# Shaping a minibinder against Bacillus subtilis YdeB

The target was YdeB, a putative transcription factor from Bacillus subtilis.

Target sequence: MFQIGDNIVYPMHGAGIIEAIEEKEFLEEKQQYYVIRMSISNMTVMIPTSKILSSNIRPVTDILALKHIMHIFQHGESDRLLPWKQRYKINTDKIKTGEIQEGAEVVRDLMRMKKEKALNASEKKMLDNAYEFLISELEVIKGITEKQIKSFG

The site comprised exposed β-strands, neighbouring loops and a short stretch of helix.

Starting minibinder, 88 residues: GNKLKIIIPPPLKVPYYLKDENLKPVPESLLELVKIFVGVDDPKAEILAPPLQKEVIVDGKNITKVRVPLKLKDGEEVLRPIFIERLN

The predicted pose of the binder on its target:
């Protein structure tokens, strides 16, 4: 159960904040909704409170878990031997999970490839999206420093 | 861009879909957004037919009513409504 002021992550949309809890009637049914303001886009999303537990929406990662994510980002191994279509599918599936570690691994691997060769158009778009989602979450972690955020760049 | 308010009510059983007429295809510019929001029910849901939309006026507001027929991973078929309000 989320409270007003809580930061959340919406998979494929990035970080957002619970602005309100409102009762609304749509399609002849009254429901209680979380009203979520998304940080990356000019969107407000209303989702039934009853659907939140069955969704992939999660709390933002805390500062203690971030140390592990930073280590994986800086020191984890990339699998560069797969054909690009297989890598693209694997990376797409990782991004869809909405998990910060999975997204960080995608960003890491694409940034390493970019240093060695130009990314194709699909890979550029994927990197831009995954990086934007990652940064949107990092910016709302309590206790994070600007130095820590920049370490992912 | 314009601010949007996206409302994702609970999904509907298929017979409720039959009450709506004069639906038009969702334009390409909205399809990516619609595909993200259908993931709320199930990230592995399969879109069974092209999403359809209709413009309605609710309490003096222009609202796009989108309907997406989905097959969930457990095999259940539902109609996913998405309401899109453009904020000025």

The binder's first strand paired with the backbone of target N42, T44 and M46, while its second helix lay against target Y10, H13, M43 and V45. All structures and binding effects described here were computed, not measured. Each mutant was compared with the parent, meaning the best design up to that point.

## The second helix and the paired strand

The first mutant was I36S/V58I. Binder I36 had rested against target M12 and H13, while V58 had no steady partner. Predicted affinity was higher, and this mutant became the parent. S36 hydrogen-bonded to target H13, and I58 reached target F26. Either the polar pairing or the added hydrophobic contact could have helped.

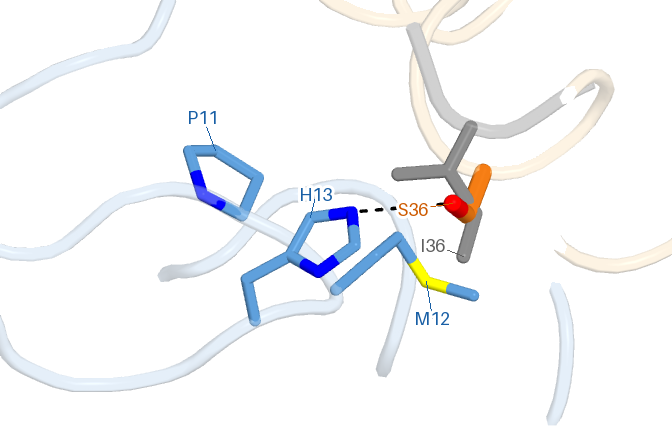
I36S beside target P11, M12 and H13, with the old side chain gray, the new one orange and target residues blue. Here and below, any dashes link polar atoms that lie close in one sampled model; the text counts only contacts that most of the models share.

I6S replaced a side chain that lay on target M43 and V45, at a position whose backbone paired with target T44 and M46. The substitution was predicted to be severely deleterious. The binder could no longer be placed reliably, suggesting that the paired strand needed hydrophobic support here.

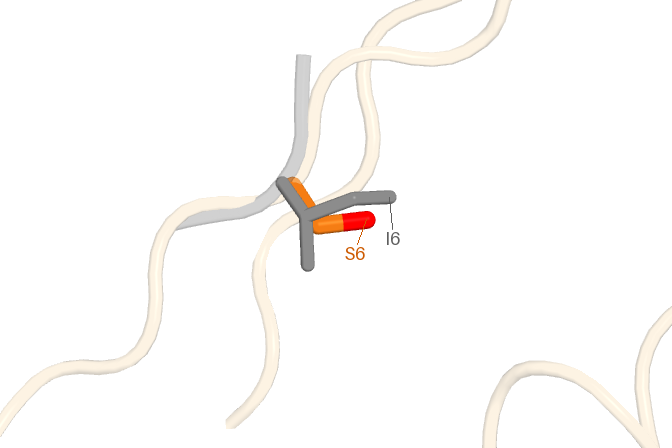
I6S, with the old binder laid onto the new pose and no target residue near enough to draw.

In K3N/D42Y, binder K3 had touched target N42 near the like-charged target R37, and D42 had grazed target N56. The pair was predicted to be neutral. N3 still met target N42, and the tyrosine found no lasting partner. Removing the possible repulsion brought no evident net benefit.

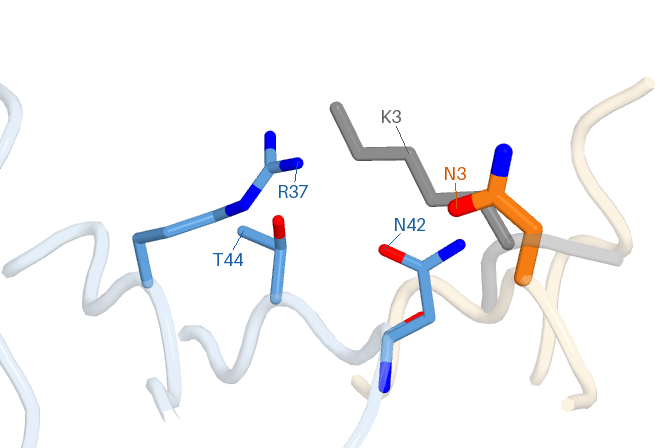
K3N beside target R37, N42 and T44.

N2D/D41L/K65E altered binder D41, which had formed a salt bridge with target K51, along with N2 and K65, which only brushed target N42 and L27, respectively. It came out slightly ahead in the prediction and became the parent. L41 settled against target I47 and made a backbone hydrogen bond to target K51. Hydrophobic packing may have outweighed the lost salt bridge, although no substitution was isolated here.

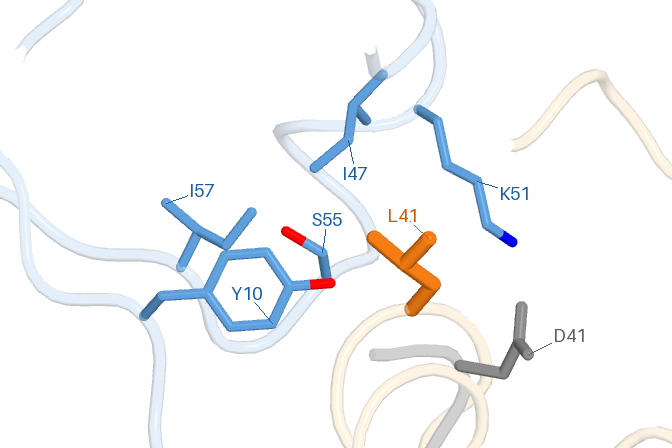
D41L among target Y10, I47, K51, S55 and I57.

## The rim and the helix face

L4Y/P81W changed L4, which paired with target N42 and T44 and touched target M43, and P81, which leaned on target L27. Predicted affinity hardly moved. Y4 kept the backbone bonds without touching target M43, and W81 still met target L27, so the larger rings apparently added little.

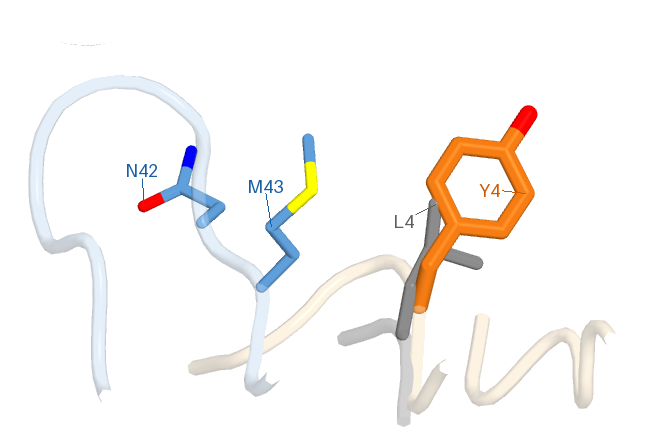
L4Y next to target N42 and M43.

D2N restored asparagine where the aspartate had skimmed target N42. The reversal was predicted to be harmless, and the parent kept D2. Despite a new backbone hydrogen bond to target N42, this position seemed to matter little, pointing to D41L or K65E for the earlier gain.

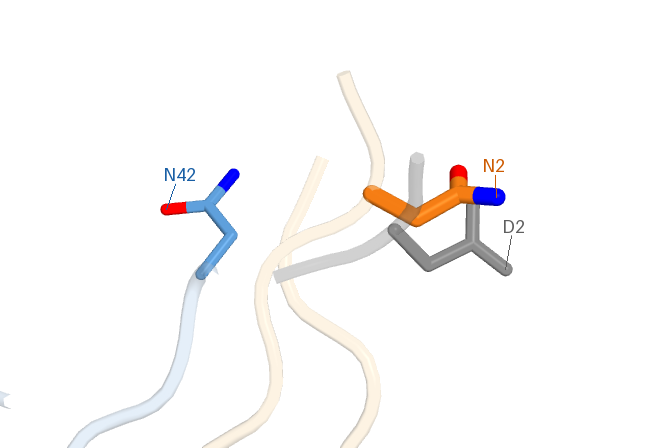
D2N next to target N42.

In S36L/F37I, binder S36 had hydrogen-bonded to target H13, and F37 had covered target Y10, M43 and V45. Predicted affinity was lower. L36 touched target M12 instead, while I37 scarcely reached target Y10. Losing the hydrogen bond, the aromatic ring's broad packing, or both probably accounted for the decline.

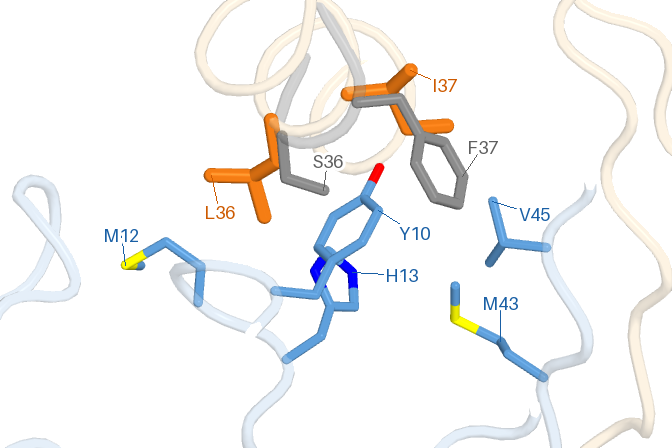
S36L and F37I with target Y10, M12, H13, M43 and V45.

P81F exchanged the proline lying against target L27 for an aromatic residue. It finished level with the parent in the prediction. F81 met the same leucine, again suggesting that extra bulk here bought nothing.

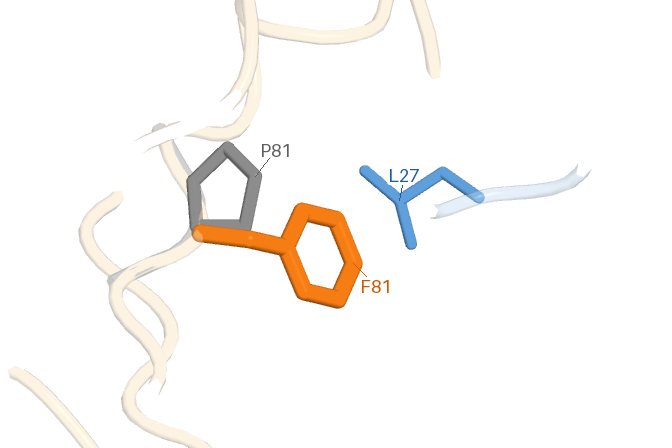
P81F beside target L27.

## The loops beside the strand and helix

L4Y/I6L/P10Y replaced two strand residues that touched target M43, with I6 also on target V45, and a proline against target Q31 and P48. The combination was predicted to be harmful. The binder's new Y10 added contact with target K51 and a hydrogen bond to target S50, but L6 retained only its backbone bonds. Since L4Y had been tolerated in another mutant, lost packing at position 6 or lost proline rigidity seemed likelier causes.

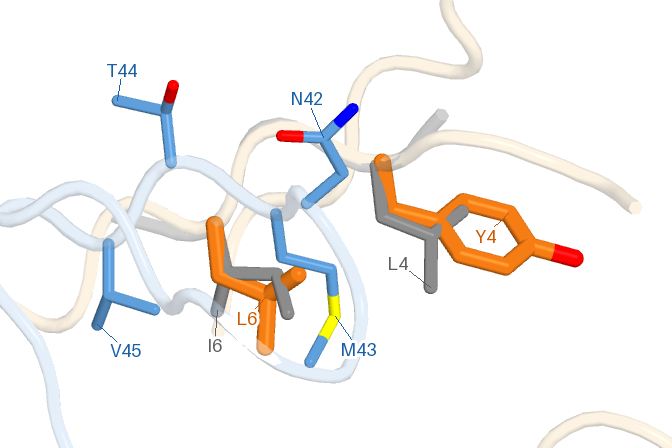
L4Y and I6L along target N42, M43, T44 and V45.

In P9V/L41D, binder P9 had lightly touched target F26, Y33 and P48, while L41 engaged target I47 and K51. This mutant came out slightly behind in the prediction. V9 lay on target F26, and D41 hydrogen-bonded to target Y10 while staying against target I47. Placing a charge beside that hydrophobic side chain may have carried a small cost.

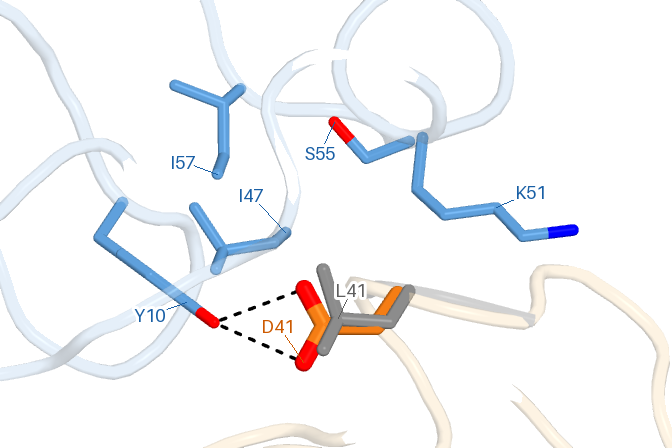
L41D among target Y10, I47, K51, S55 and I57.

P10D/P43N/P81W removed three binder prolines: P10 on target Q31 and P48, P43 on target S55 and N56, and P81 on target L27. The set was predicted to be neutral. D10 hydrogen-bonded to target Q31, N43 made only glancing contact, and W81 stayed on target L27. Small gains and losses may have cancelled.

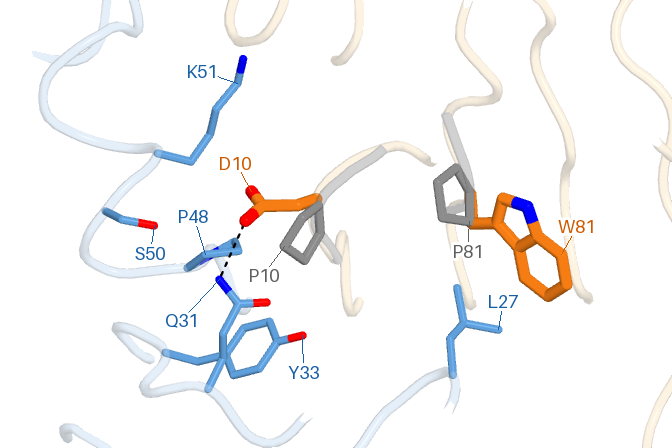
P10D and P81W with target L27, Q31, Y33, P48, S50 and K51.

L12W/V40Y/P81I changed two residues on target L27, plus V40, which nestled among target Y10, P11, N56 and I57. Predicted affinity was far lower. W12 and I81 still met target L27. Y40 reached target M12 and the backbone of target K96, but lost target I57 and the backbone pairing with target N56. The tyrosine may have been too large for the valine's niche, though the other substitutions could have contributed.

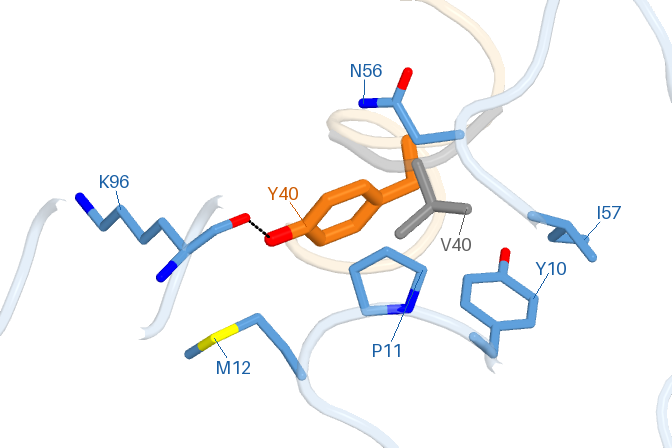
V40Y with target Y10, P11, M12, N56, I57 and K96.

## Both faces of the paired strand

I7W enlarged a residue that lay across target F26, Y33 and M46. It was predicted to be slightly beneficial and was carried into the parent. W7 kept those partners, reached target K24 and hydrogen-bonded to target Y33. The indole probably suited this patch because it combines a broad nonpolar face with a hydrogen-bond donor.

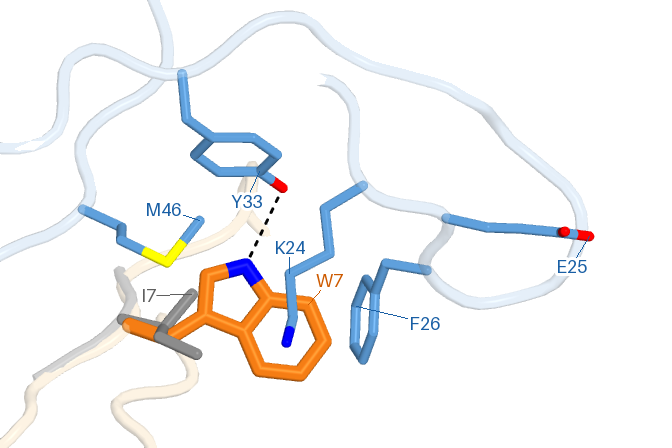
I7W beside target K24, E25, F26, Y33 and M46.

I6D/I8K put charges at two positions that touched target V45 and together paired with target T44 and M46. The mutant fell behind in the prediction. The binder shifted, neither new residue held a steady contact, and L4 lost its backbone pairing too. The cost of stripping water from charged groups likely disfavored this hydrophobic seam.

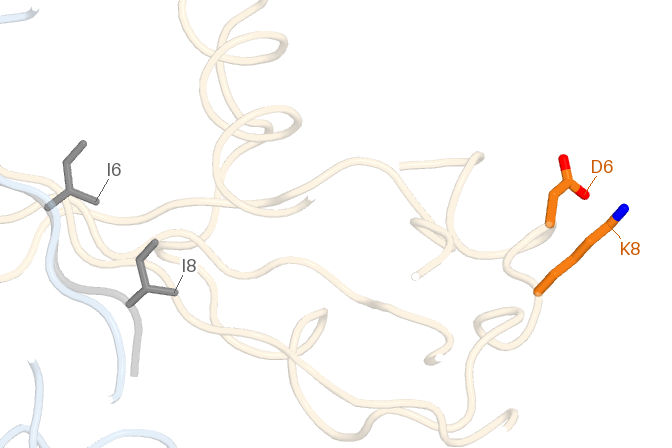
I6D and I8K, with the old binder laid onto the new pose and no target residue near enough to draw.

L4S shortened the residue that touched target M43 and paired with target N42 and T44. Predicted affinity was essentially unchanged. S4 preserved both backbone bonds, implying that the main chain mattered more here than the side chain.

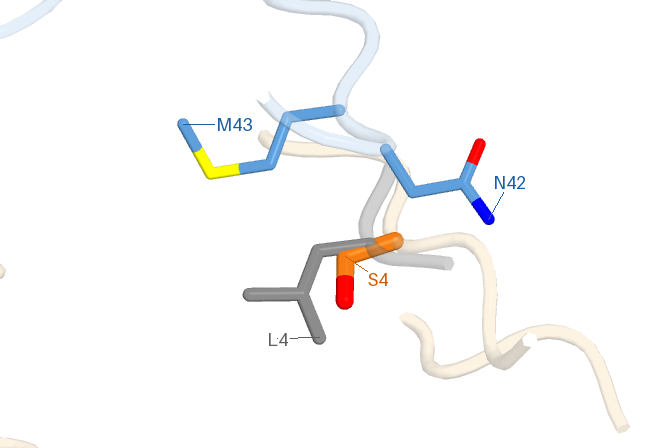
L4S next to target N42 and M43.

I8F placed a ring where isoleucine had contacted target V45 and paired with target M46. This substitution was predicted to be neutral. F8 maintained both interactions, so there appeared to be room for the ring but no reward.

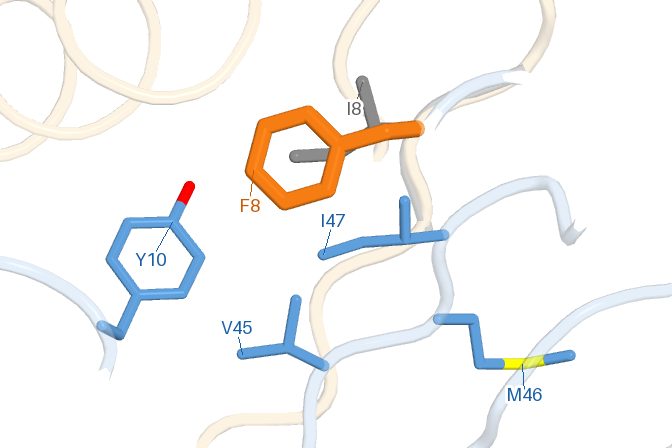
I8F with target Y10, V45, M46 and I47.

I8M/P9I changed the same isoleucine together with the proline resting on target F26. The pair was predicted to be very harmful. M8 kept its backbone bond but traded target V45 for target P48 and K51, and I9 stayed on target F26. Nearby, binder I6 lost target V45, and W7 lost target K24 and F26. A flexible methionine, the missing proline, or both may have loosened packing along the strand.

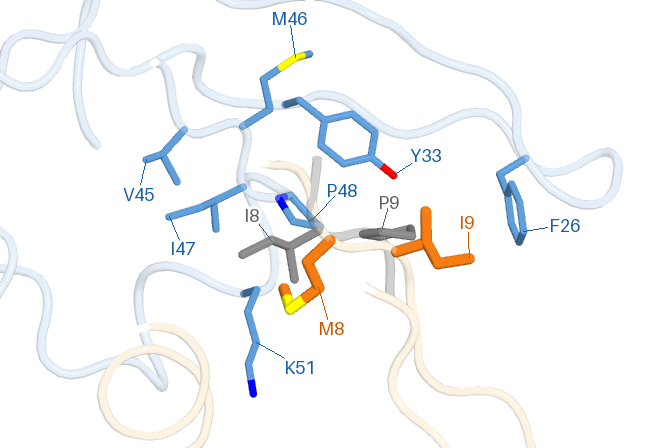
I8M and P9I with target F26, Y33, V45, M46, I47, P48 and K51.

## The helix beside target I47

L41F enlarged the leucine that touched target I47 and made a backbone hydrogen bond to target K51. Predicted affinity dropped. F41 kept those interactions and spread over target Y10, K51, S55 and I57, yet binder V40 lost packing against target N56, and W7 against target M46. The added contacts did not explain the decline, although the ring may have displaced other parts of the binder.

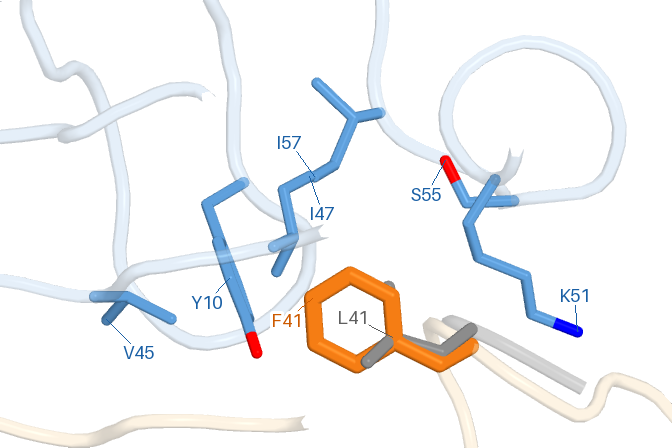
L41F among target Y10, V45, I47, K51, S55 and I57.

## The whole interface

The best design carried N2D/I7W/I36S/D41L/V58I/K65E. Its predicted affinity was far higher than that of the start, and its interface was modelled with confidence.

Final sequence: GDKLKIWIPPPLKVPYYLKDENLKPVPESLLELVKSFVGVLDPKAEILAPPLQKEVIIDGKNITEVRVPLKLKDGEEVLRPIFIERLN

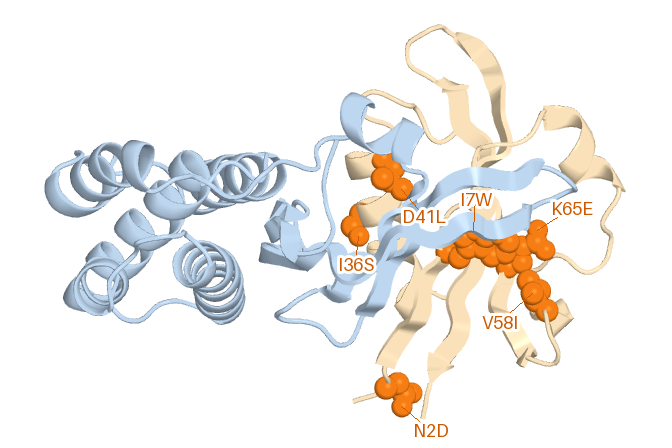
The final complex, with the target pale blue, the binder pale orange and side chains that differ from the start as orange spheres.

The predictions favored a binder strand paired with target N42, T44 and M46, carrying isoleucine at position 6, tryptophan at 7, and isoleucine or phenylalanine at 8, followed by proline. On the helix, they favored serine at 36 facing target H13, phenylalanine at 37 over target Y10, M43 and V45, a compact valine at 40, and leucine at 41 against target I47. Several of these preferences rested on combined substitutions. Binder positions 2, 3, 4 and 81 tolerated varied side chains.

The predictions argued against polar or charged residues on the strand face that met target V45, and against aromatic bulk at binder position 41 and probably 40. Overall, they favored side chains that fitted their own patch while leaving neighbouring contacts and backbone pairing largely intact.